Engineer: An exposed phenylalanine stands out from a helix on our target, a bacterial short-chain dehydrogenase. The binder is a 64-residue minibinder.

Target: MVLHNASICAVQPLWYEPIYNTTKAALMMFSKTLANEVVGDNIRVNTINPGLVLTPDWIKTAKQIAGEDGWQAHLQGVADEAGGMKRFATPAELANFFVFMCSDKASYSTGSTHFVDGGWLKTV

Starting binder: SPGSRLVRLMRAALEFLAAMGVTEEDIRDAMRSLLESFGDDLSEEERREVERIAERIIERMRRQ

In silico complex, binder last:
């Protein structure tokens, strides 16, 4: 049987609550178990956890909370509280990381969770 | 082929962005950025295929 290098990337946005944290840990353990099972077949399995990514839903909600004149300051406040780089990622930044992680340029990475979050998550 | 795989990965990334509900301009910006970052590994025809993929995704987003 001939298997080509393949990559499975699971993407899971970060948000905060206890049930989400338990489910996230379970998904990370599942991804690592799967990676171990398929590494002999040249299939890599990783998880990508993006942080704050600027979308129309974020802007719509910010306008509802702070109005047309205050929504940008509201979103900056969200980013400041998250910490790290203190900004939202662009969609292009996330797309580039996704393609890199699934490409042969990341050939030594499997069974890992990669946080693309501008430094928001403080745990290892 | 390596270029064919890379086109499929770029499609998957753009589809993921579309599912997140980004704007049409965000899809175009991401497509251009991907071609800047990885396009040297693509033929001219493969680069045009990536452009066509982005436009098909945008057309689908409009119908929703």
């Amino acid at each position: 049987m001939v298997l080509h290098n393949a990559s499975i990337c699971a993407v899971q946005p970060l948000w905060y609550e206890p049930i989400y944290n338990t489910t996230k840990a379970a998904l990370m353990m599942f991804s690592k178990t799967l990676a171990n099972e398929v590494v002999g077949d040249n299939i890599r399995v990783n998880t990508i956890n993006p942080g704050l990514v600027l979308t129309p839903d974020w802007i719509k909600t910010a306008k509802q909370i702070a109005g047309e004149d205050g929504w940008q300051a509201h979103l900056q406040g969200v980013a400041d509280e998250a910490g790290g780089m203190k900004r939202f990622a662009t969609p292009a930044e996330l797309a580039n990381f996704f393609v890199f992680m699934c490409s042969d340029k990341a050939s030594y990475s499997t069974g890992s969770t990669h946080f693309v979050d501008g430094g928001w998550l403080k745990t290892v | 082929s390596p270029g064919s795989r890379l086109v499929r990965l770029m499609r998957a990334a753009l589809e993921f962005l579309a599912a997140m509900g980004v704007t049409e301009e965000d899809i175009r910006d991401a497509m251009r950025s991907l071609l800047e970052s990885f396009g040297d590994d693509l033929s001219e025809e493969e680069r045009r295929e990536v452009e066509r993929i982005a436009e098909r995704i945008i057309e689908r987003m409009r119908r929703q």

Analyst: That is the target's F98, on the helix spanning P91 to C102, which the binder's first two helices lie against. Every structure and binding outcome we discuss is a computational prediction, not a measurement. The baseline is the best design so far.

Engineer: Binder L34, in helix 2, rests against the target's A95, N96 and V99. If we introduce L34→K, should we expect improvement?

Analyst: No, expect a steep decline. No reliable binding pose emerges, probably because this largely nonpolar patch cannot accommodate a charge.

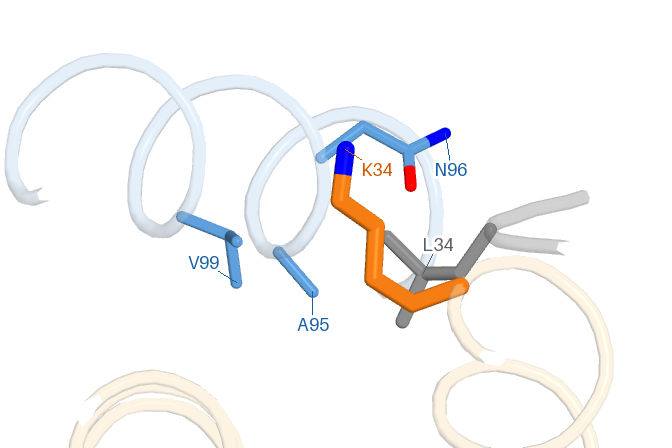
L34→K beside the target's A95, N96 and V99, with the old side chain gray, the new one orange and target residues blue. The close-ups each come from a single predicted structure, whose polar contacts are dashed; the discussion ignores those that don't recur across predictions.

Engineer: In helix 1, L6 grazes the target's V99, and L17 covers its P91 and A95. In the model, do L6→I and L17→S tighten or loosen the complex?

Analyst: They loosen the modelled complex greatly, leaving its pose uncertain. Losing L17's hydrophobic cover is the likelier cause, though the mutations are not separated.

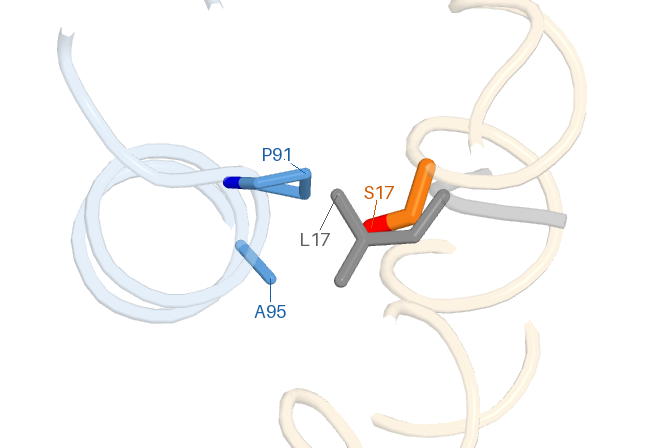
L17→S beside the target's P91 and A95.

Engineer: Assume R8→A, at a helix 1 position without steady target contact. Is binding predicted to drop?

Analyst: No, it's predicted to rise, and A8 joins the baseline. Alanine makes no steady contact either, so the interface doesn't explain the gain.

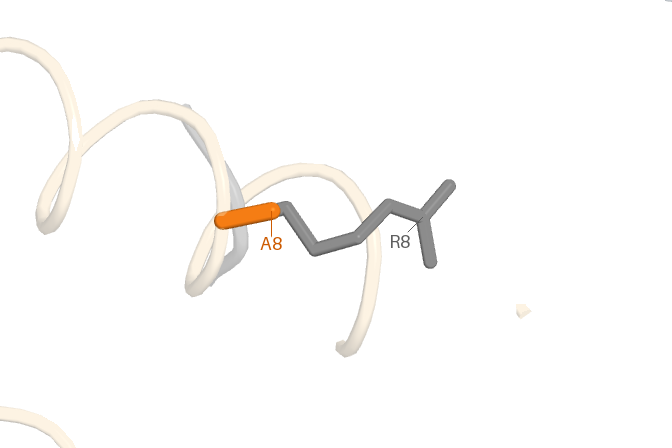
R8→A, with no target residue close enough to draw.

Engineer: A13 sits against the target's A95 and F98, and L17 against its P91. Should we expect A13→Q with L17→D to help?

Analyst: No, expect a severe decline, with no dependable pose. Glutamine may crowd a tight spot, and aspartate may bury a charge; either could suffice.

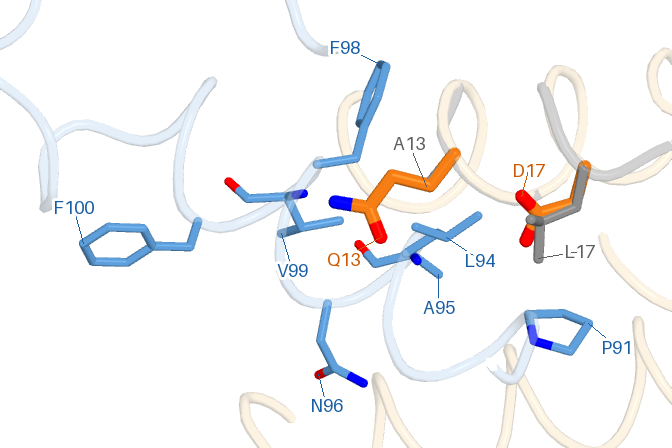
A13→Q and L17→D overlaid on the baseline pose, with the target's P91, A95, F98 and nearby residues.

Engineer: A30, in helix 2, touches the target's A92. Does A30→P tighten or loosen the modelled complex?

Analyst: It loosens it sharply in the prediction. Proline touches the target's P91 and A92, but binder V22 loses P91. Lacking a backbone NH, proline probably distorts the helix.

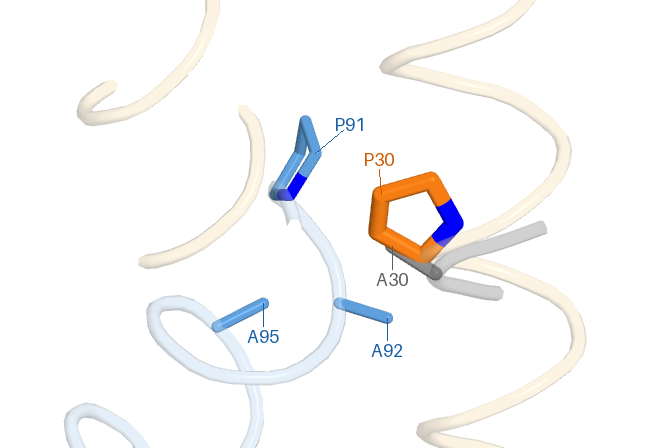
A30→P beside the target's P91, A92 and A95.

Engineer: G21, in the loop between those helices, brushes the target's T55 and P56. With G21→D, is binding predicted to drop?

Analyst: No, it's predicted to stay about level, and the baseline stands. Aspartate only skims P56, so its charge presumably stays in water.

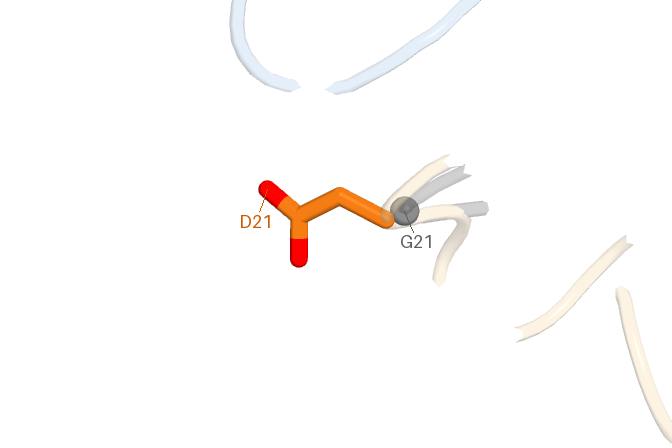
G21→D, with no target residue close enough to draw.

Engineer: A12 touches the target's F98, while F38 lies on its N96, V99 and F100. Should we expect improvement from A12→W with F38→Y?

Analyst: No, expect a decline. Tryptophan adds the target's M1 and V2, and tyrosine hydrogen-bonds to the N96 backbone, keeping V99 but losing F100. The new contacts may not repay the disturbed packing, though neither mutation can be singled out.

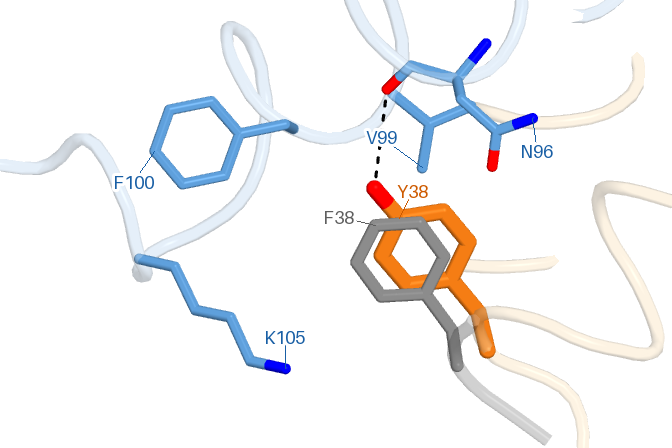
F38→Y beside the target's N96, V99, F100 and K105.

Engineer: F16, in helix 1, contacts the target's V11, and loop residue V22 its P91. In the model, do F16→L and V22→L tighten or loosen things?

Analyst: They loosen the modelled complex. L16 shifts to the target's P13 and F98, L22 adds T55, and binder A30 loses A92. The larger loop residue may nudge helix 2, but it isn't tested alone.

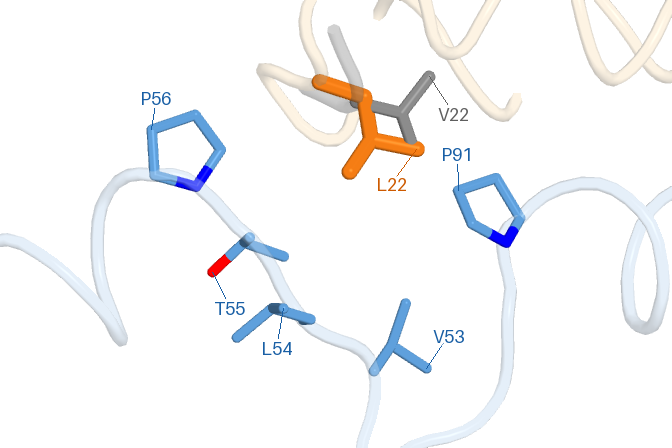
V22→L beside the target's V53, L54, T55, P56 and P91.

Engineer: D26, early in helix 2, leans on the target's P91. Assuming D26→T, is binding predicted to drop?

Analyst: Yes, a drop is predicted. Threonine keeps P91, but binder F16, M20 and T23 lose the target's V11, V53 and P56, respectively. Its branched side chain may suit the helix less well, shifting the neighbouring loop.

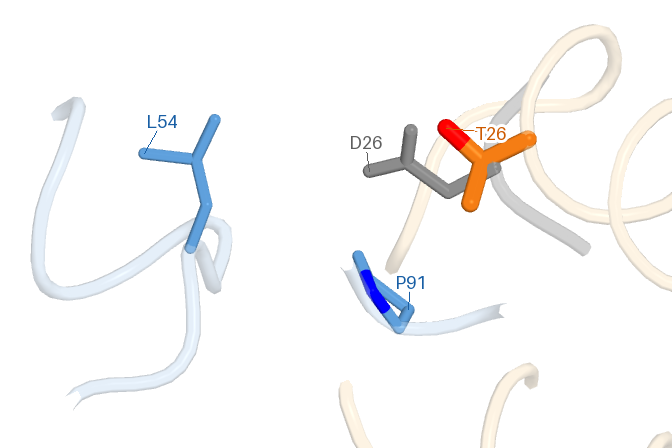
D26→T beside the target's L54 and P91.

Engineer: L34 and F38 together cover the target's A95, N96, V99 and F100. Should we expect L34→Q with F38→A to improve the binder?

Analyst: No, expect a large decline. Glutamine only grazes leucine's former partners, alanine makes no steady contact, and binder S37 loses its hydrogen bond to N96. Helix 2 has probably lost its hydrophobic grip.

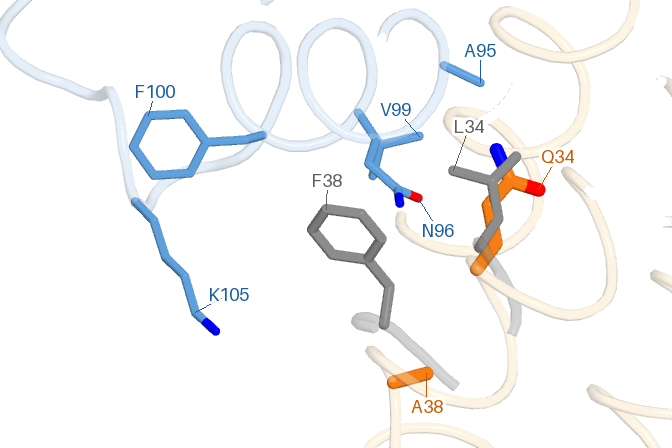
L34→Q and F38→A beside the target's A95, N96, V99, F100 and K105.

Engineer: S33 hydrogen-bonds to the target's N96. Does S33→N tighten or loosen the modelled complex?

Analyst: The prediction is a looser complex. Asparagine loses that bond and rests on the target's A92, perhaps being too long to fit beside N96.

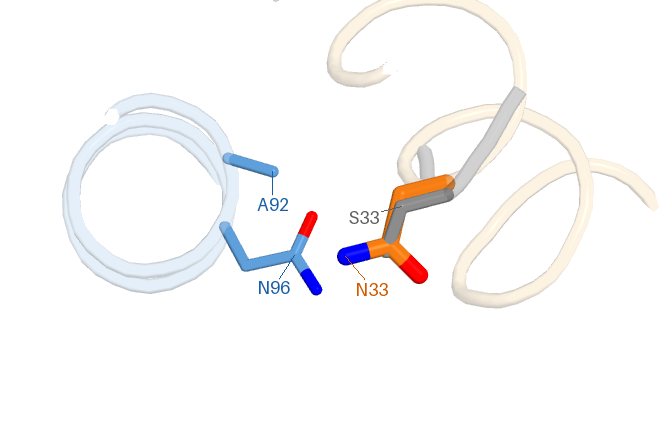
S33→N beside the target's A92 and N96.

Engineer: Assume F38→K alone, replacing the ring on the target's N96, V99 and F100. Is binding predicted to drop?

Analyst: Yes, it's predicted to fall. Lysine gives up that packing and sits near the target's K105, where like charges may add repulsion.

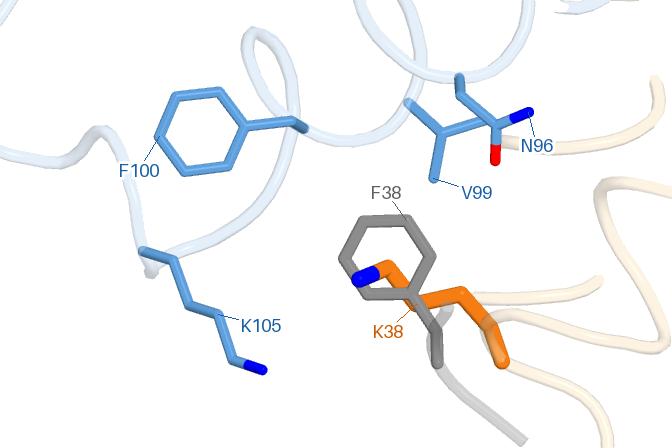
F38→K beside the target's N96, V99, F100 and K105.

Engineer: In this baseline, M10 just reaches the target's V99, and D41 its K105. Should we expect M10→E with D41→E to help?

Analyst: No, expect a major decline. The binder adopts a different pose, with E10 grazing the target's V2 and E41 making no steady contact. A charge near V99 is a plausible cause, though not an isolated one.

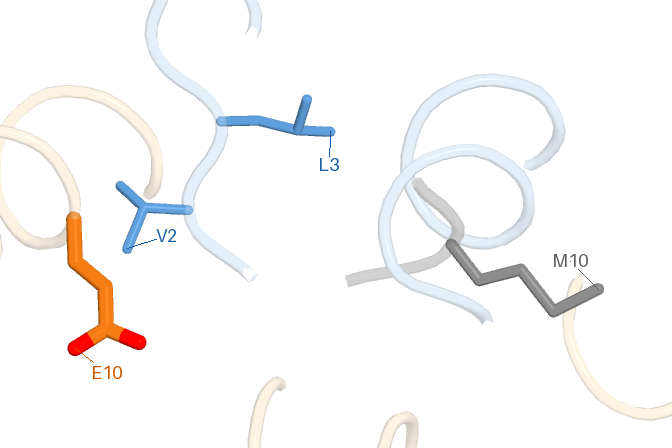
M10→E beside the target's V2 and L3, with the baseline binder overlaid on the variant's pose.

Engineer: A12 touches the target's F98, and L34 its A95, N96 and V99. In the model, do A12→V and L34→Y tighten or loosen the complex?

Analyst: They loosen the modelled complex drastically, and no trustworthy pose remains. Tyrosine may be too bulky for leucine's place, though valine could contribute.

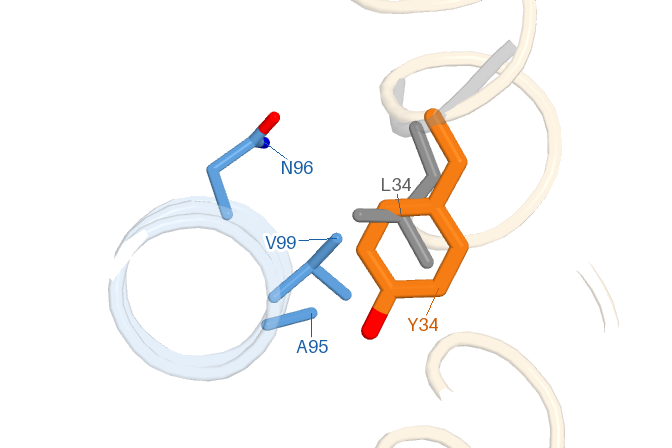
L34→Y overlaid on the baseline pose, beside the target's A95, N96 and V99.

Engineer: Assume S33→T, again at the serine bonded to the target's N96. Is binding predicted to drop?

Analyst: No, it's predicted to hold roughly steady, so serine stays. Threonine trades the hydrogen bond for contact with the target's A92 and N96. Since asparagine fares worse, compact size may matter more than the bond.

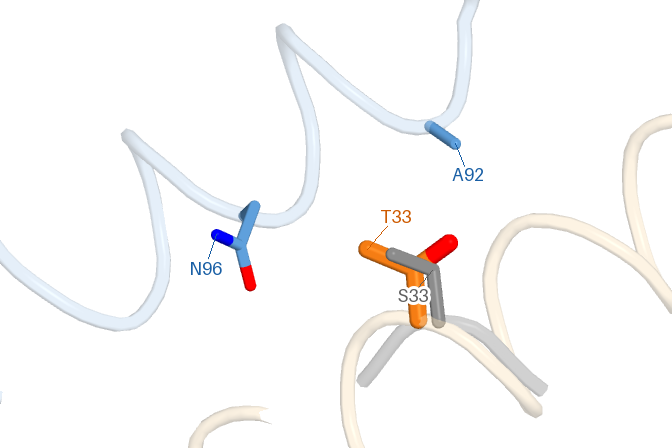
S33→T beside the target's A92 and N96.

Engineer: R5 forms a salt bridge with the target's D104 and a hydrogen bond to the backbone of the target's N5. Binder R11 has no steady contact. Should we expect improvement from R5→N with R11→E?

Analyst: Yes, improvement is expected, and both enter the baseline. Neither new residue steadily touches the target, so contacts don't explain it. Like R8→A, this removes positive charge from helix 1, which may help.

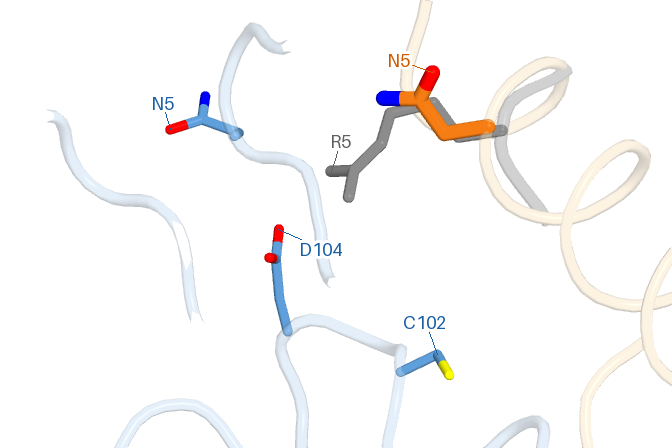
R5→N beside the target's N5, C102 and D104.

Engineer: L9 lies on the target's C102 and S103, and F16 on its V11 and L94. Do L9→A and F16→L tighten or loosen the modelled complex?

Analyst: They tighten it in the prediction, and both are carried forward. A9 keeps C102, while L16 moves onto F98. Smaller side chains may seat helix 1 better. However, F16→L also appears in the unfavorable pairing with V22→L, so it cannot take the credit alone.

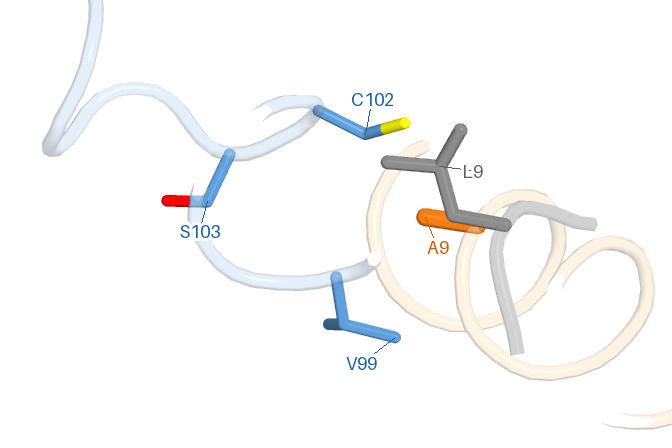
L9→A beside the target's V99, C102 and S103.

Engineer: L17 covers the target's P91 and A95, and G21 skims its P56. Assuming L17→Y with G21→S, is binding predicted to drop?

Analyst: Yes, it's predicted to plunge, with no convincing pose. Because position 21 tolerates aspartate, an oversized tyrosine at 17 is the likelier culprit.

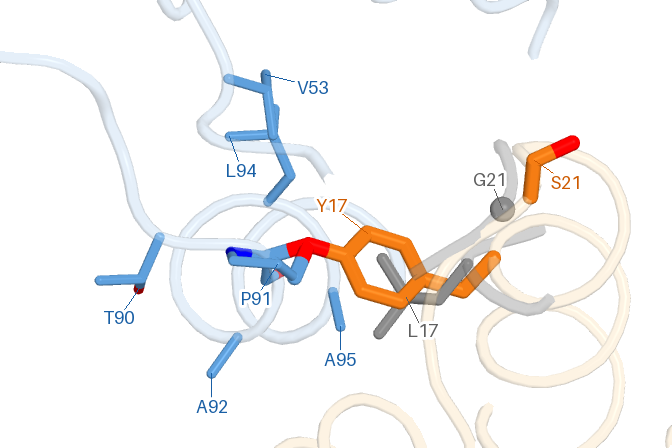
L17→Y and G21→S beside the target's V53, T90, P91, A92, L94 and A95.

Engineer: F38 now rests on the target's V99 and F100. Should we expect F38→K to improve this baseline?

Analyst: No, expect a decline again. Lysine hardly reaches V99, binder D41 loses its salt bridge to K105, and L17 loses A95. The missing aromatic packing probably explains both lysine results.

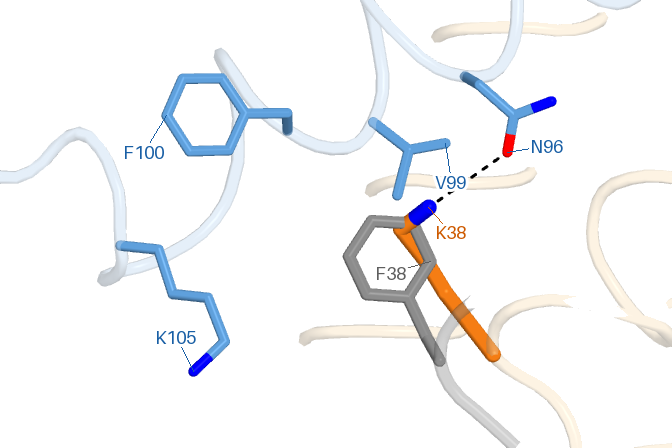
F38→K beside the target's N96, V99, F100 and K105.

Engineer: Which design comes out best overall?

Analyst: The one carrying R5→N, R8→A, L9→A, R11→E and F16→L. It is predicted to bind far better than the start, with a confidently modelled interface.

Final binder: SPGSNLVAAMEAALELLAAMGVTEEDIRDAMRSLLESFGDDLSEEERREVERIAERIIERMRRQ

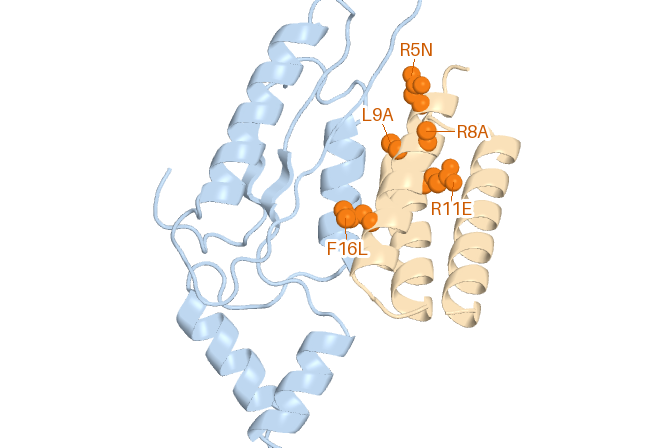
The whole final complex, target pale blue and binder pale orange, with side chains that differ from the start as orange spheres.

Engineer: What does this target want from a binder?

Analyst: The predictions favor close, nonpolar packing along its P91 to C102 helix. Binder L34 belongs over the target's A95 and V99, F38 over V99 and F100, and L17 over P91 and A95, although position 17 only ever changes alongside another mutation. The best design surrounds the target's F98 with A12, A13 and L16, and places a small A9 against C102.

Around that core, the predictions favor serine or threonine at binder position 33, facing the target's N96, and aspartate over threonine at 26. The best design also keeps S37's hydrogen bond to N96 and D41's salt bridge to K105, while shedding the arginines at 5, 8 and 11.

They disfavor charged, polar or bulkier replacements at 17 and 34, lysine at 38, and proline at 30.